Design review of a minibinder for a barrier-to-autointegration factor-like protein

The target is the barrier-to-autointegration factor-like protein of Heterocephalus glaber.

Target sequence: MVTLGGPGGTKDMEPMSPGLRAFLSEPMGEKDVCWVDGVSRELAVNLVAKGFSKAYILLGQFLLMHKDEDEFQKWLIDCCGATECEARRSTTCLKEWCTCFL

Starting binder: MDKRFIKSLRALFADALEEIVNDDDDTDAEELEEVWRRFRKAVKKRPNDPRGYEIRSIIEAFIQNIDEDGDPEDNKEKLVEVLKDLLKKLA

Structure prediction before any mutation:
Amino acid sequence: MVTLGGPGGTKDMEPMSPGLRAFLSEPMGEKDVCWVDGVSRELAVNLVAKGFSKAYILLGQFLLMHKDEDEFQKWLIDCCGATECEARRSTTCLKEWCTCFL
Amino acid sequence: MDKRFIKSLRALFADALEEIVNDDDDTDAEELEEVWRRFRKAVKKRPNDPRGYEIRSIIEAFIQNIDEDGDPEDNKEKLVEVLKDLLKKLA
């Protein structure tokens, strides 16, 4: 993973991933669920099979769980087949979106 | 403007909540579909309105959860709670 955007080095000690930055840069709209940072192709397939085809529907699940990060992550792992890393990243993505837009 | 949109949504959800609470009949699923249809129609005119968008998201996710248990009393209680939460968000 090389993010050499310029000739000089960068201080990326706690970088926002490009996917997270892109997701937060515009309204969620009707984007597919794979646009949520941390949602891999495999996780996206599982989510679509469960009816969560759009990013905003997955956001709704997080909101329905009252933004409980631990409960949402457990649901992603147990019911949707997410890895621990995917669950943590996607939860952070939705949490940050809520902070920026709600 | 925005006040008119919010007022119409509040009326819609309050009417649905009153009917569900006052009705012991098992026709609540049909009433939910009508509320959902009217809500979707109202929100389509303002797809990027944050309040409409937030409420739309919650309702779409709720629909994916509603067929899980098959106990009509539990589904009714969950629907009442979601409607109360939505009305609070619109206050």

Every structure and every change in binding described here comes from computation, and none from experiment.

Trial 1 changes the binder's glutamine 64 to alanine and glutamate 68 to asparagine, both in its third helix. The predicted effect is positive. Ala64 rests against the target's Gly51 and Phe52 just as the longer glutamine does. Where Glu68 has no lasting contact, Asn68 lies against the target's Lys50 and hydrogen bonds to its backbone. That bond may explain the gain, though the replacements are not tested apart. Both enter the running best.

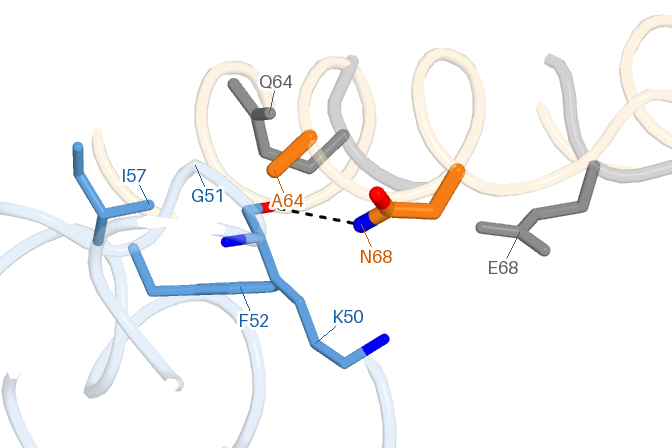
Glutamine 64 to alanine and glutamate 68 to asparagine near the target's Lys50, Gly51 and Phe52, with old side chains gray, new ones orange and target residues blue. In every panel, a dashed line is a polar contact in that particular model; the discussion ignores those that don't recur across predictions.

Trial 2 changes tyrosine 53 to isoleucine, also in the third helix, and is predicted to bind far worse. The tyrosine lies against the target's Met28, Gly29, Tyr56 and Trp97 and hydrogen bonds to the Gly29 backbone. With isoleucine, no reliable complex emerges. A short, branched side chain probably cannot stand in for the ring and its hydroxyl.

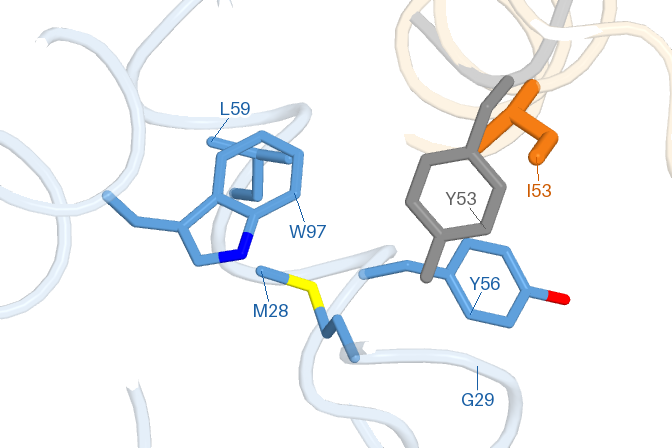
Tyrosine 53 to isoleucine, overlaid on the earlier pose, near the target's Met28, Gly29, Tyr56 and Trp97.

In trial 3, alanine 61 to valine and alanine 64 to histidine are together predicted to impair binding severely. Ala61 sits against the target's Gly60 and Gln61, and Ala64 against its Gly51 and Phe52. The variant's placement is uncertain. Glycines let a partner helix come very close, so either larger side chain could be crowding the surface.

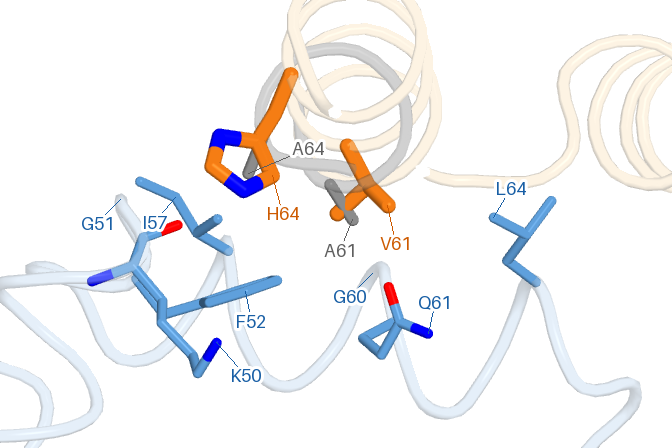
Alanine 61 to valine and alanine 64 to histidine near the target's Gly51, Phe52, Gly60 and Gln61.

Trial 4 pairs glutamate 60 to arginine with alanine 61 to lysine, and the modelled interface deteriorates sharply. In the running best, Glu60 leans on the target's Tyr56 and Ile57, while the variant has no dependable pose. Lysine may not fit against the target's Gly60, but the charge reversal at binder position 60 could also be responsible.

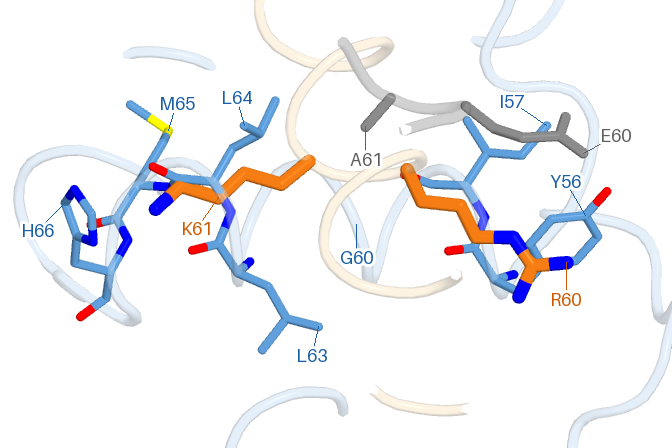
Glutamate 60 to arginine and alanine 61 to lysine, overlaid on the earlier pose, near the target's Tyr56, Ile57 and Gly60.

Trial 5 makes the replacements tyrosine 53 to glutamate and asparagine 65 to serine. The predicted effect is strongly negative, and the binder cannot be placed with confidence. Glutamate would bring a charge to the largely nonpolar patch around the target's Met28 and Trp97. Serine may be too short to keep the hydrogen bond from Asn65 to the target's Gln61.

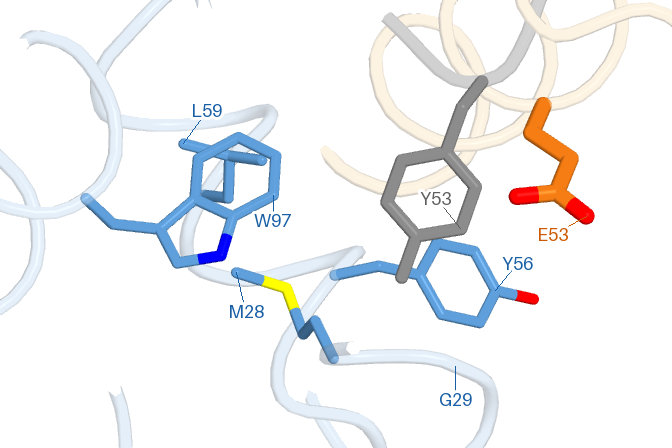
Tyrosine 53 to glutamate, overlaid on the earlier pose, near the target's Met28, Tyr56 and Trp97.

Trial 6, glutamate 60 to aspartate with valine 82 to proline, is predicted to diminish binding. Asp60 keeps touching the target's Tyr56 and Ile57 and adds a hydrogen bond to that tyrosine. Pro82, in the fourth helix, keeps the valine's contact with the target's Leu64 and also meets its His66. These contacts do not explain the loss, though proline lacks a backbone amide hydrogen and may strain the helix.

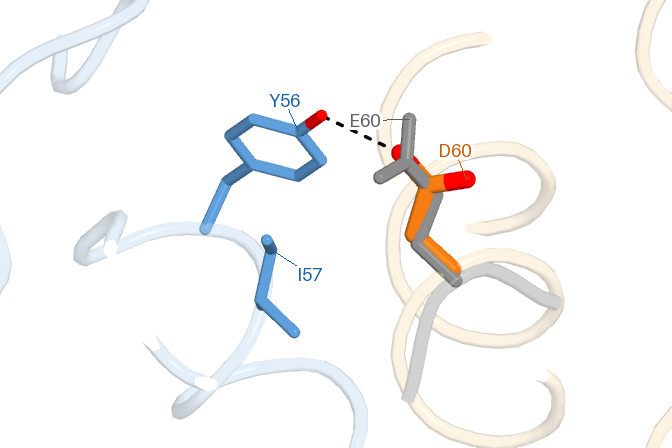
Glutamate 60 to aspartate beside the target's Tyr56 and Ile57.

With serine 57 to leucine and alanine 64 to aspartate, trial 7 is predicted to bind much worse. Ser57 nestles against the target's Tyr56 and hydrogen bonds to its backbone, which a leucine side chain cannot do. Aspartate would put a charge beside the target's Gly51 and Phe52. No trustworthy pose results, and either replacement could be the cause.

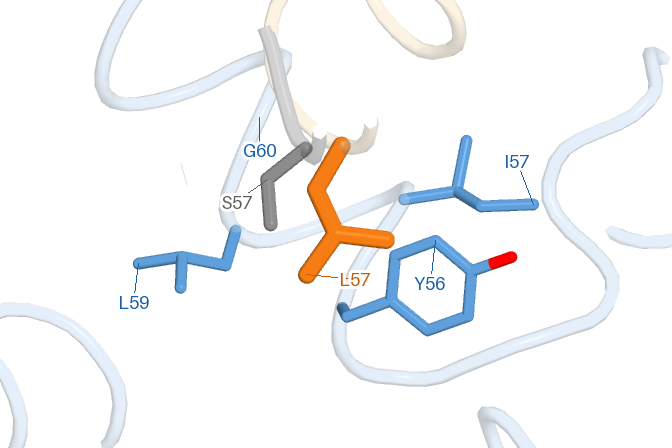
Serine 57 to leucine, overlaid on the earlier pose, near the target's Tyr56, Leu59 and Gly60.

Trial 8 combines tyrosine 53 to asparagine with alanine 61 to histidine. The modelled interface deteriorates badly, leaving the binder's position unresolved. Asparagine offers little to cover the target's Met28 and Trp97, and histidine puts a ring where only a methyl group faces the target's Gly60. Their separate costs are unknown.

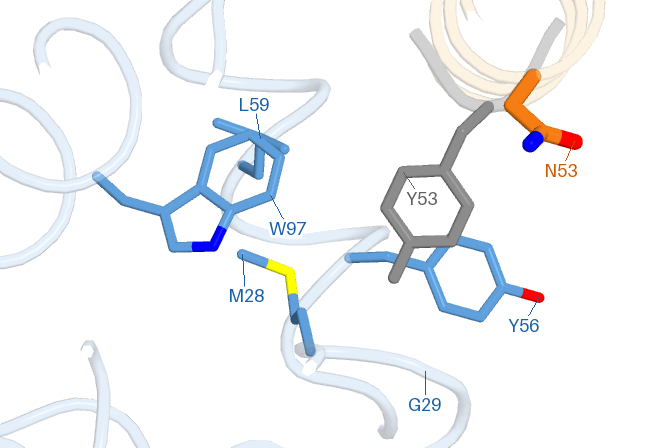
Tyrosine 53 to asparagine, overlaid on the earlier pose, near the target's Met28, Gly29 and Trp97.

In trial 9, arginine 56 to valine and serine 57 to isoleucine have a large negative predicted effect. Both original residues touch the target's Tyr56, and the variant yields no convincing complex. Valine probably lacks the arginine's reach, while isoleucine adds bulk and removes the hydroxyl that bonds to the target's backbone.

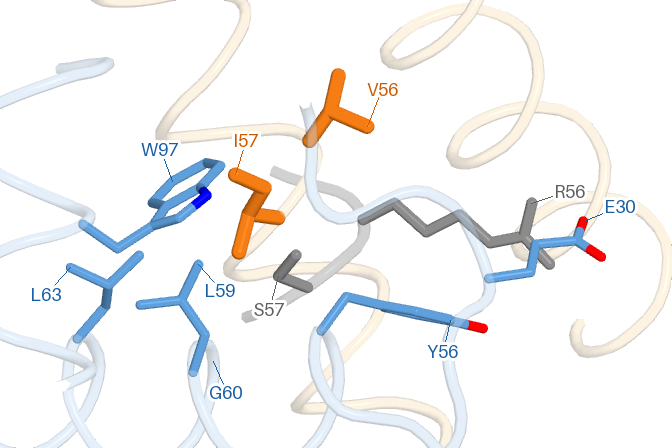
Arginine 56 to valine and serine 57 to isoleucine near the target's Glu30, Tyr56 and Gly60.

Trial 10 tests asparagine 65 to serine alone, and it is predicted to impair binding. The hydrogen bond to the target's Gln61 disappears, with nothing steady in its place. One helical turn away, the binder's Asn68 also loses its hold on the target's Lys50. This suggests that position 65 needs enough length to reach Gln61 and steady this end of the helix.

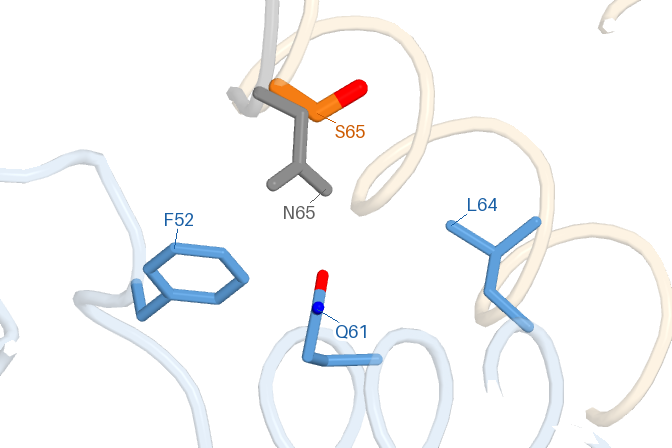
Asparagine 65 to serine near the target's Phe52, Gln61 and Leu64.

Trial 11 changes aspartate 85 to glutamate in the fourth helix, and the modelled interface improves. Asp85 only grazes the target's His66, and Glu85 has no persistent contact, so the site itself offers no explanation. Elsewhere, the binder's Glu54 gains the target's Leu63 and its Val82 gains the target's His66. Against that, the binder's Tyr53 leaves the target's Met28, and its Lys89 nears the like charge of the target's Lys67. Glutamate's greater preference for helices may contribute. It joins the running best.

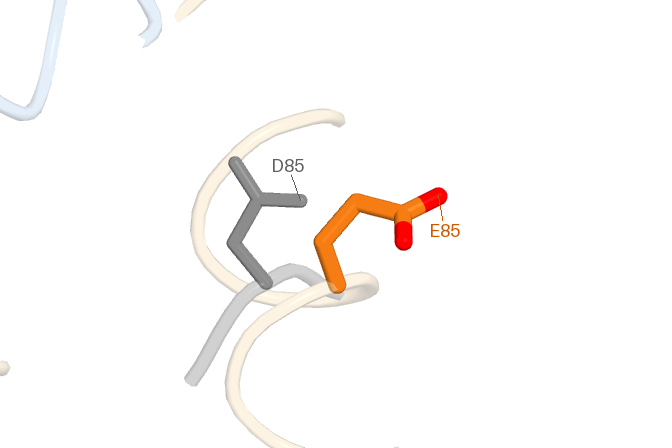
Aspartate 85 to glutamate, with the old binder overlaid on the new pose and no target residue near enough to draw.

Trial 12, glutamate 54 to leucine in the third helix, is predicted to boost binding. Both side chains touch the target's Leu63 and Leu102, but leucine presumably suits these oily neighbors better than a carboxylate, which is costly to remove from water. The binder's Ile58 gains contact with the target's Leu64, while its Lys78 and Val82 lose contact with the target's Leu64 and His66, respectively. Leu54 is carried forward.

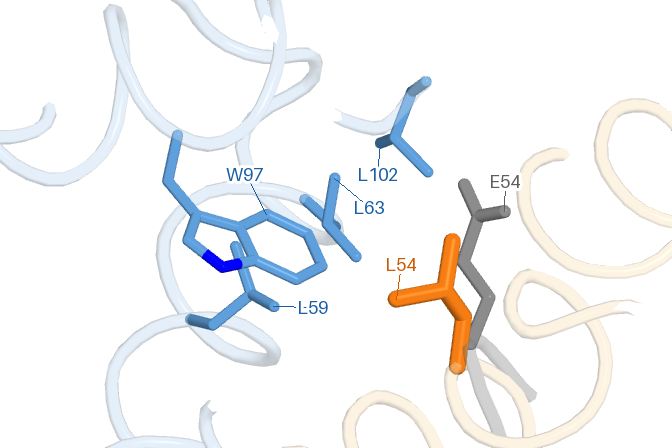
Glutamate 54 to leucine near the target's Leu63, Trp97 and Leu102.

Trial 13 changes serine 57 to alanine and is predicted to bind worse. Alanine still touches the target's Tyr56 but cannot hydrogen bond to its backbone. A new bond from the binder's Arg56 to that tyrosine evidently does not compensate. Since no bulk is added, the serine hydroxyl itself appears to matter.

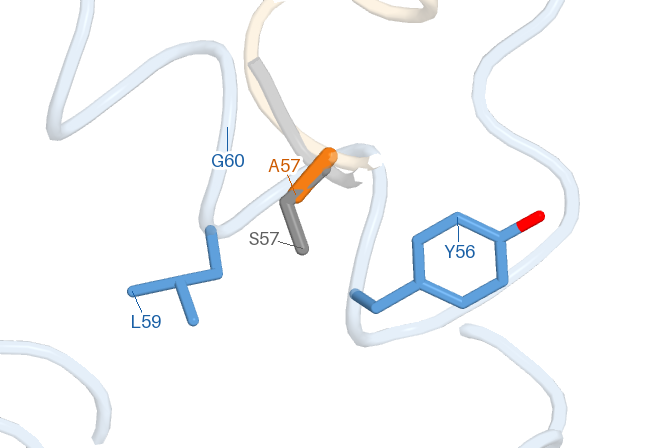
Serine 57 to alanine near the target's Tyr56, Leu59 and Gly60.

Trial 14 changes arginine 51 to glutamine and tyrosine 53 to phenylalanine, which is predicted to diminish binding greatly. Arg51, in the third helix, lies against the target's Leu102, and glutamine loses that contact. Tyr53 has no steady contact in the current running best, whereas Phe53 meets the target's Met28, Tyr56 and Trp97. Meanwhile, the binder's Glu60 loses a hydrogen bond to the target's Tyr56, and its Glu81 and Val82 part from the target's His66 and Leu63. The binder may be shifting at the expense of its fourth helix, though neither replacement can be singled out.

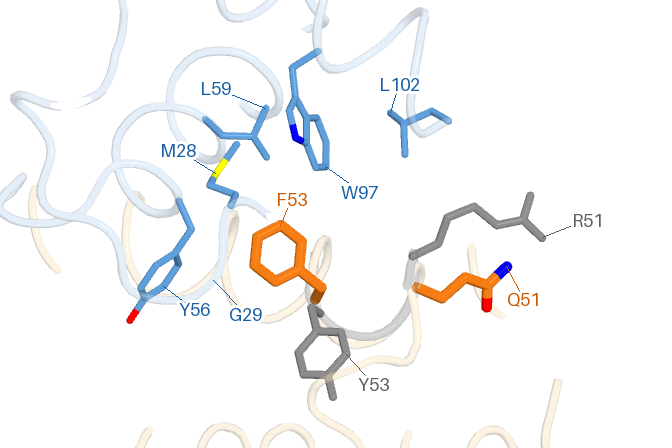
Arginine 51 to glutamine and tyrosine 53 to phenylalanine near the target's Met28, Tyr56, Trp97 and Leu102.

Trial 15 pairs asparagine 65 to arginine with valine 82 to alanine, and is predicted to improve binding. Arg65 preserves the hydrogen bond to the target's Gln61 and also packs against that residue. Ala82 gives up the target's Leu63 but keeps its Leu64, which the binder's Lys78 and Leu79 now touch too. The arginine's reach, a closer fit of the fourth helix, or both may account for the gain. The pair enters the running best.

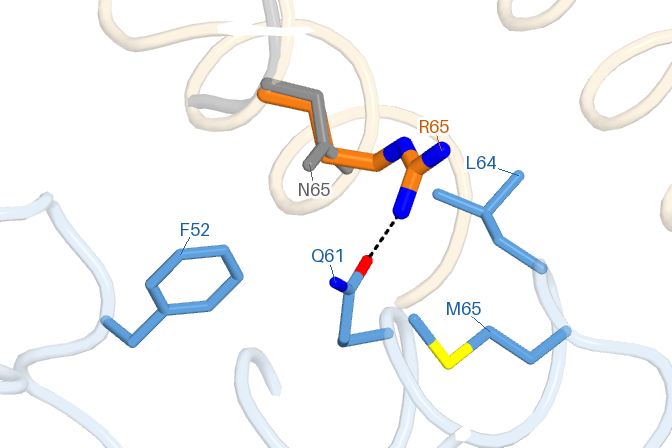
Asparagine 65 to arginine near the target's Phe52, Gln61 and Leu64.

Trial 16 changes leucine 86 to valine in the fourth helix. The predicted effect is strongly negative. Neither residue touches the target consistently, so the contacts give no reason. Valine is shorter and less suited to helices, and may weaken the binder's own fold.

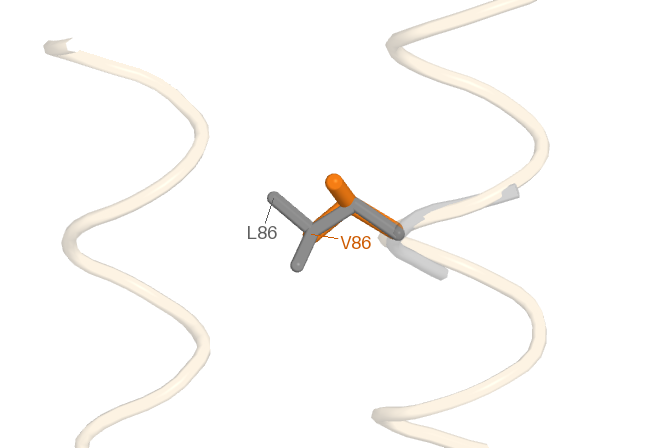
Leucine 86 to valine, with no target residue near enough to draw.

The best design overall comes from trial 15 and is predicted to bind far better than the start, with a confidently modelled interface. Its replacements are Leu54, Ala64, Arg65, Asn68, Ala82 and Glu85.

Final binder: MDKRFIKSLRALFADALEEIVNDDDDTDAEELEEVWRRFRKAVKKRPNDPRGYLIRSIIEAFIARIDNDGDPEDNKEKLVEALKELLKKLA

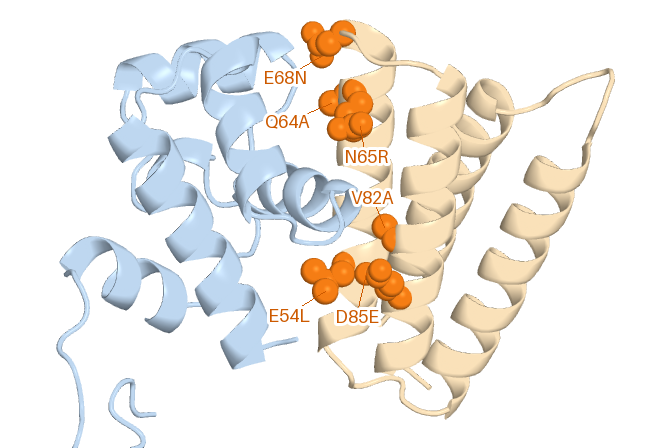
The final complex, with the target pale blue, the binder pale orange and side chains that differ from the start as orange spheres.

The predictions favor a binder whose third helix carries most of the interface. Position 54 prefers leucine to glutamate against the target's Leu63, Trp97 and Leu102, with the binder's Arg51 and Ile58 covering neighboring leucines. Position 57 wants serine's small hydroxyl for the backbone of the target's Tyr56. Flanking it in the final model, the binder's Arg56 forms a salt bridge with the target's Glu30, and its Glu60 hydrogen bonds to Tyr56. Alanine suits positions 61 and 64, opposite the target's glycines, although the unfavorable alternatives all come with other replacements. Position 65 needs a polar side chain that reaches the target's Gln61, and asparagine at 68 can bond to the backbone of the target's Lys50.

The fourth helix adds support. The binder's Lys78, Leu79 and Ala82 gather around the target's Leu64, with Lys78 also pairing with the target's Glu71, and its Glu81 and Glu85 meet the target's His66. The predictions argue against bulk at 57 and 61, serine at 65, valine at 86 and, tentatively, proline at 82. Tyr53 is also best kept: it has no steady contact in the final model, yet every variant that replaces it is predicted to bind far worse.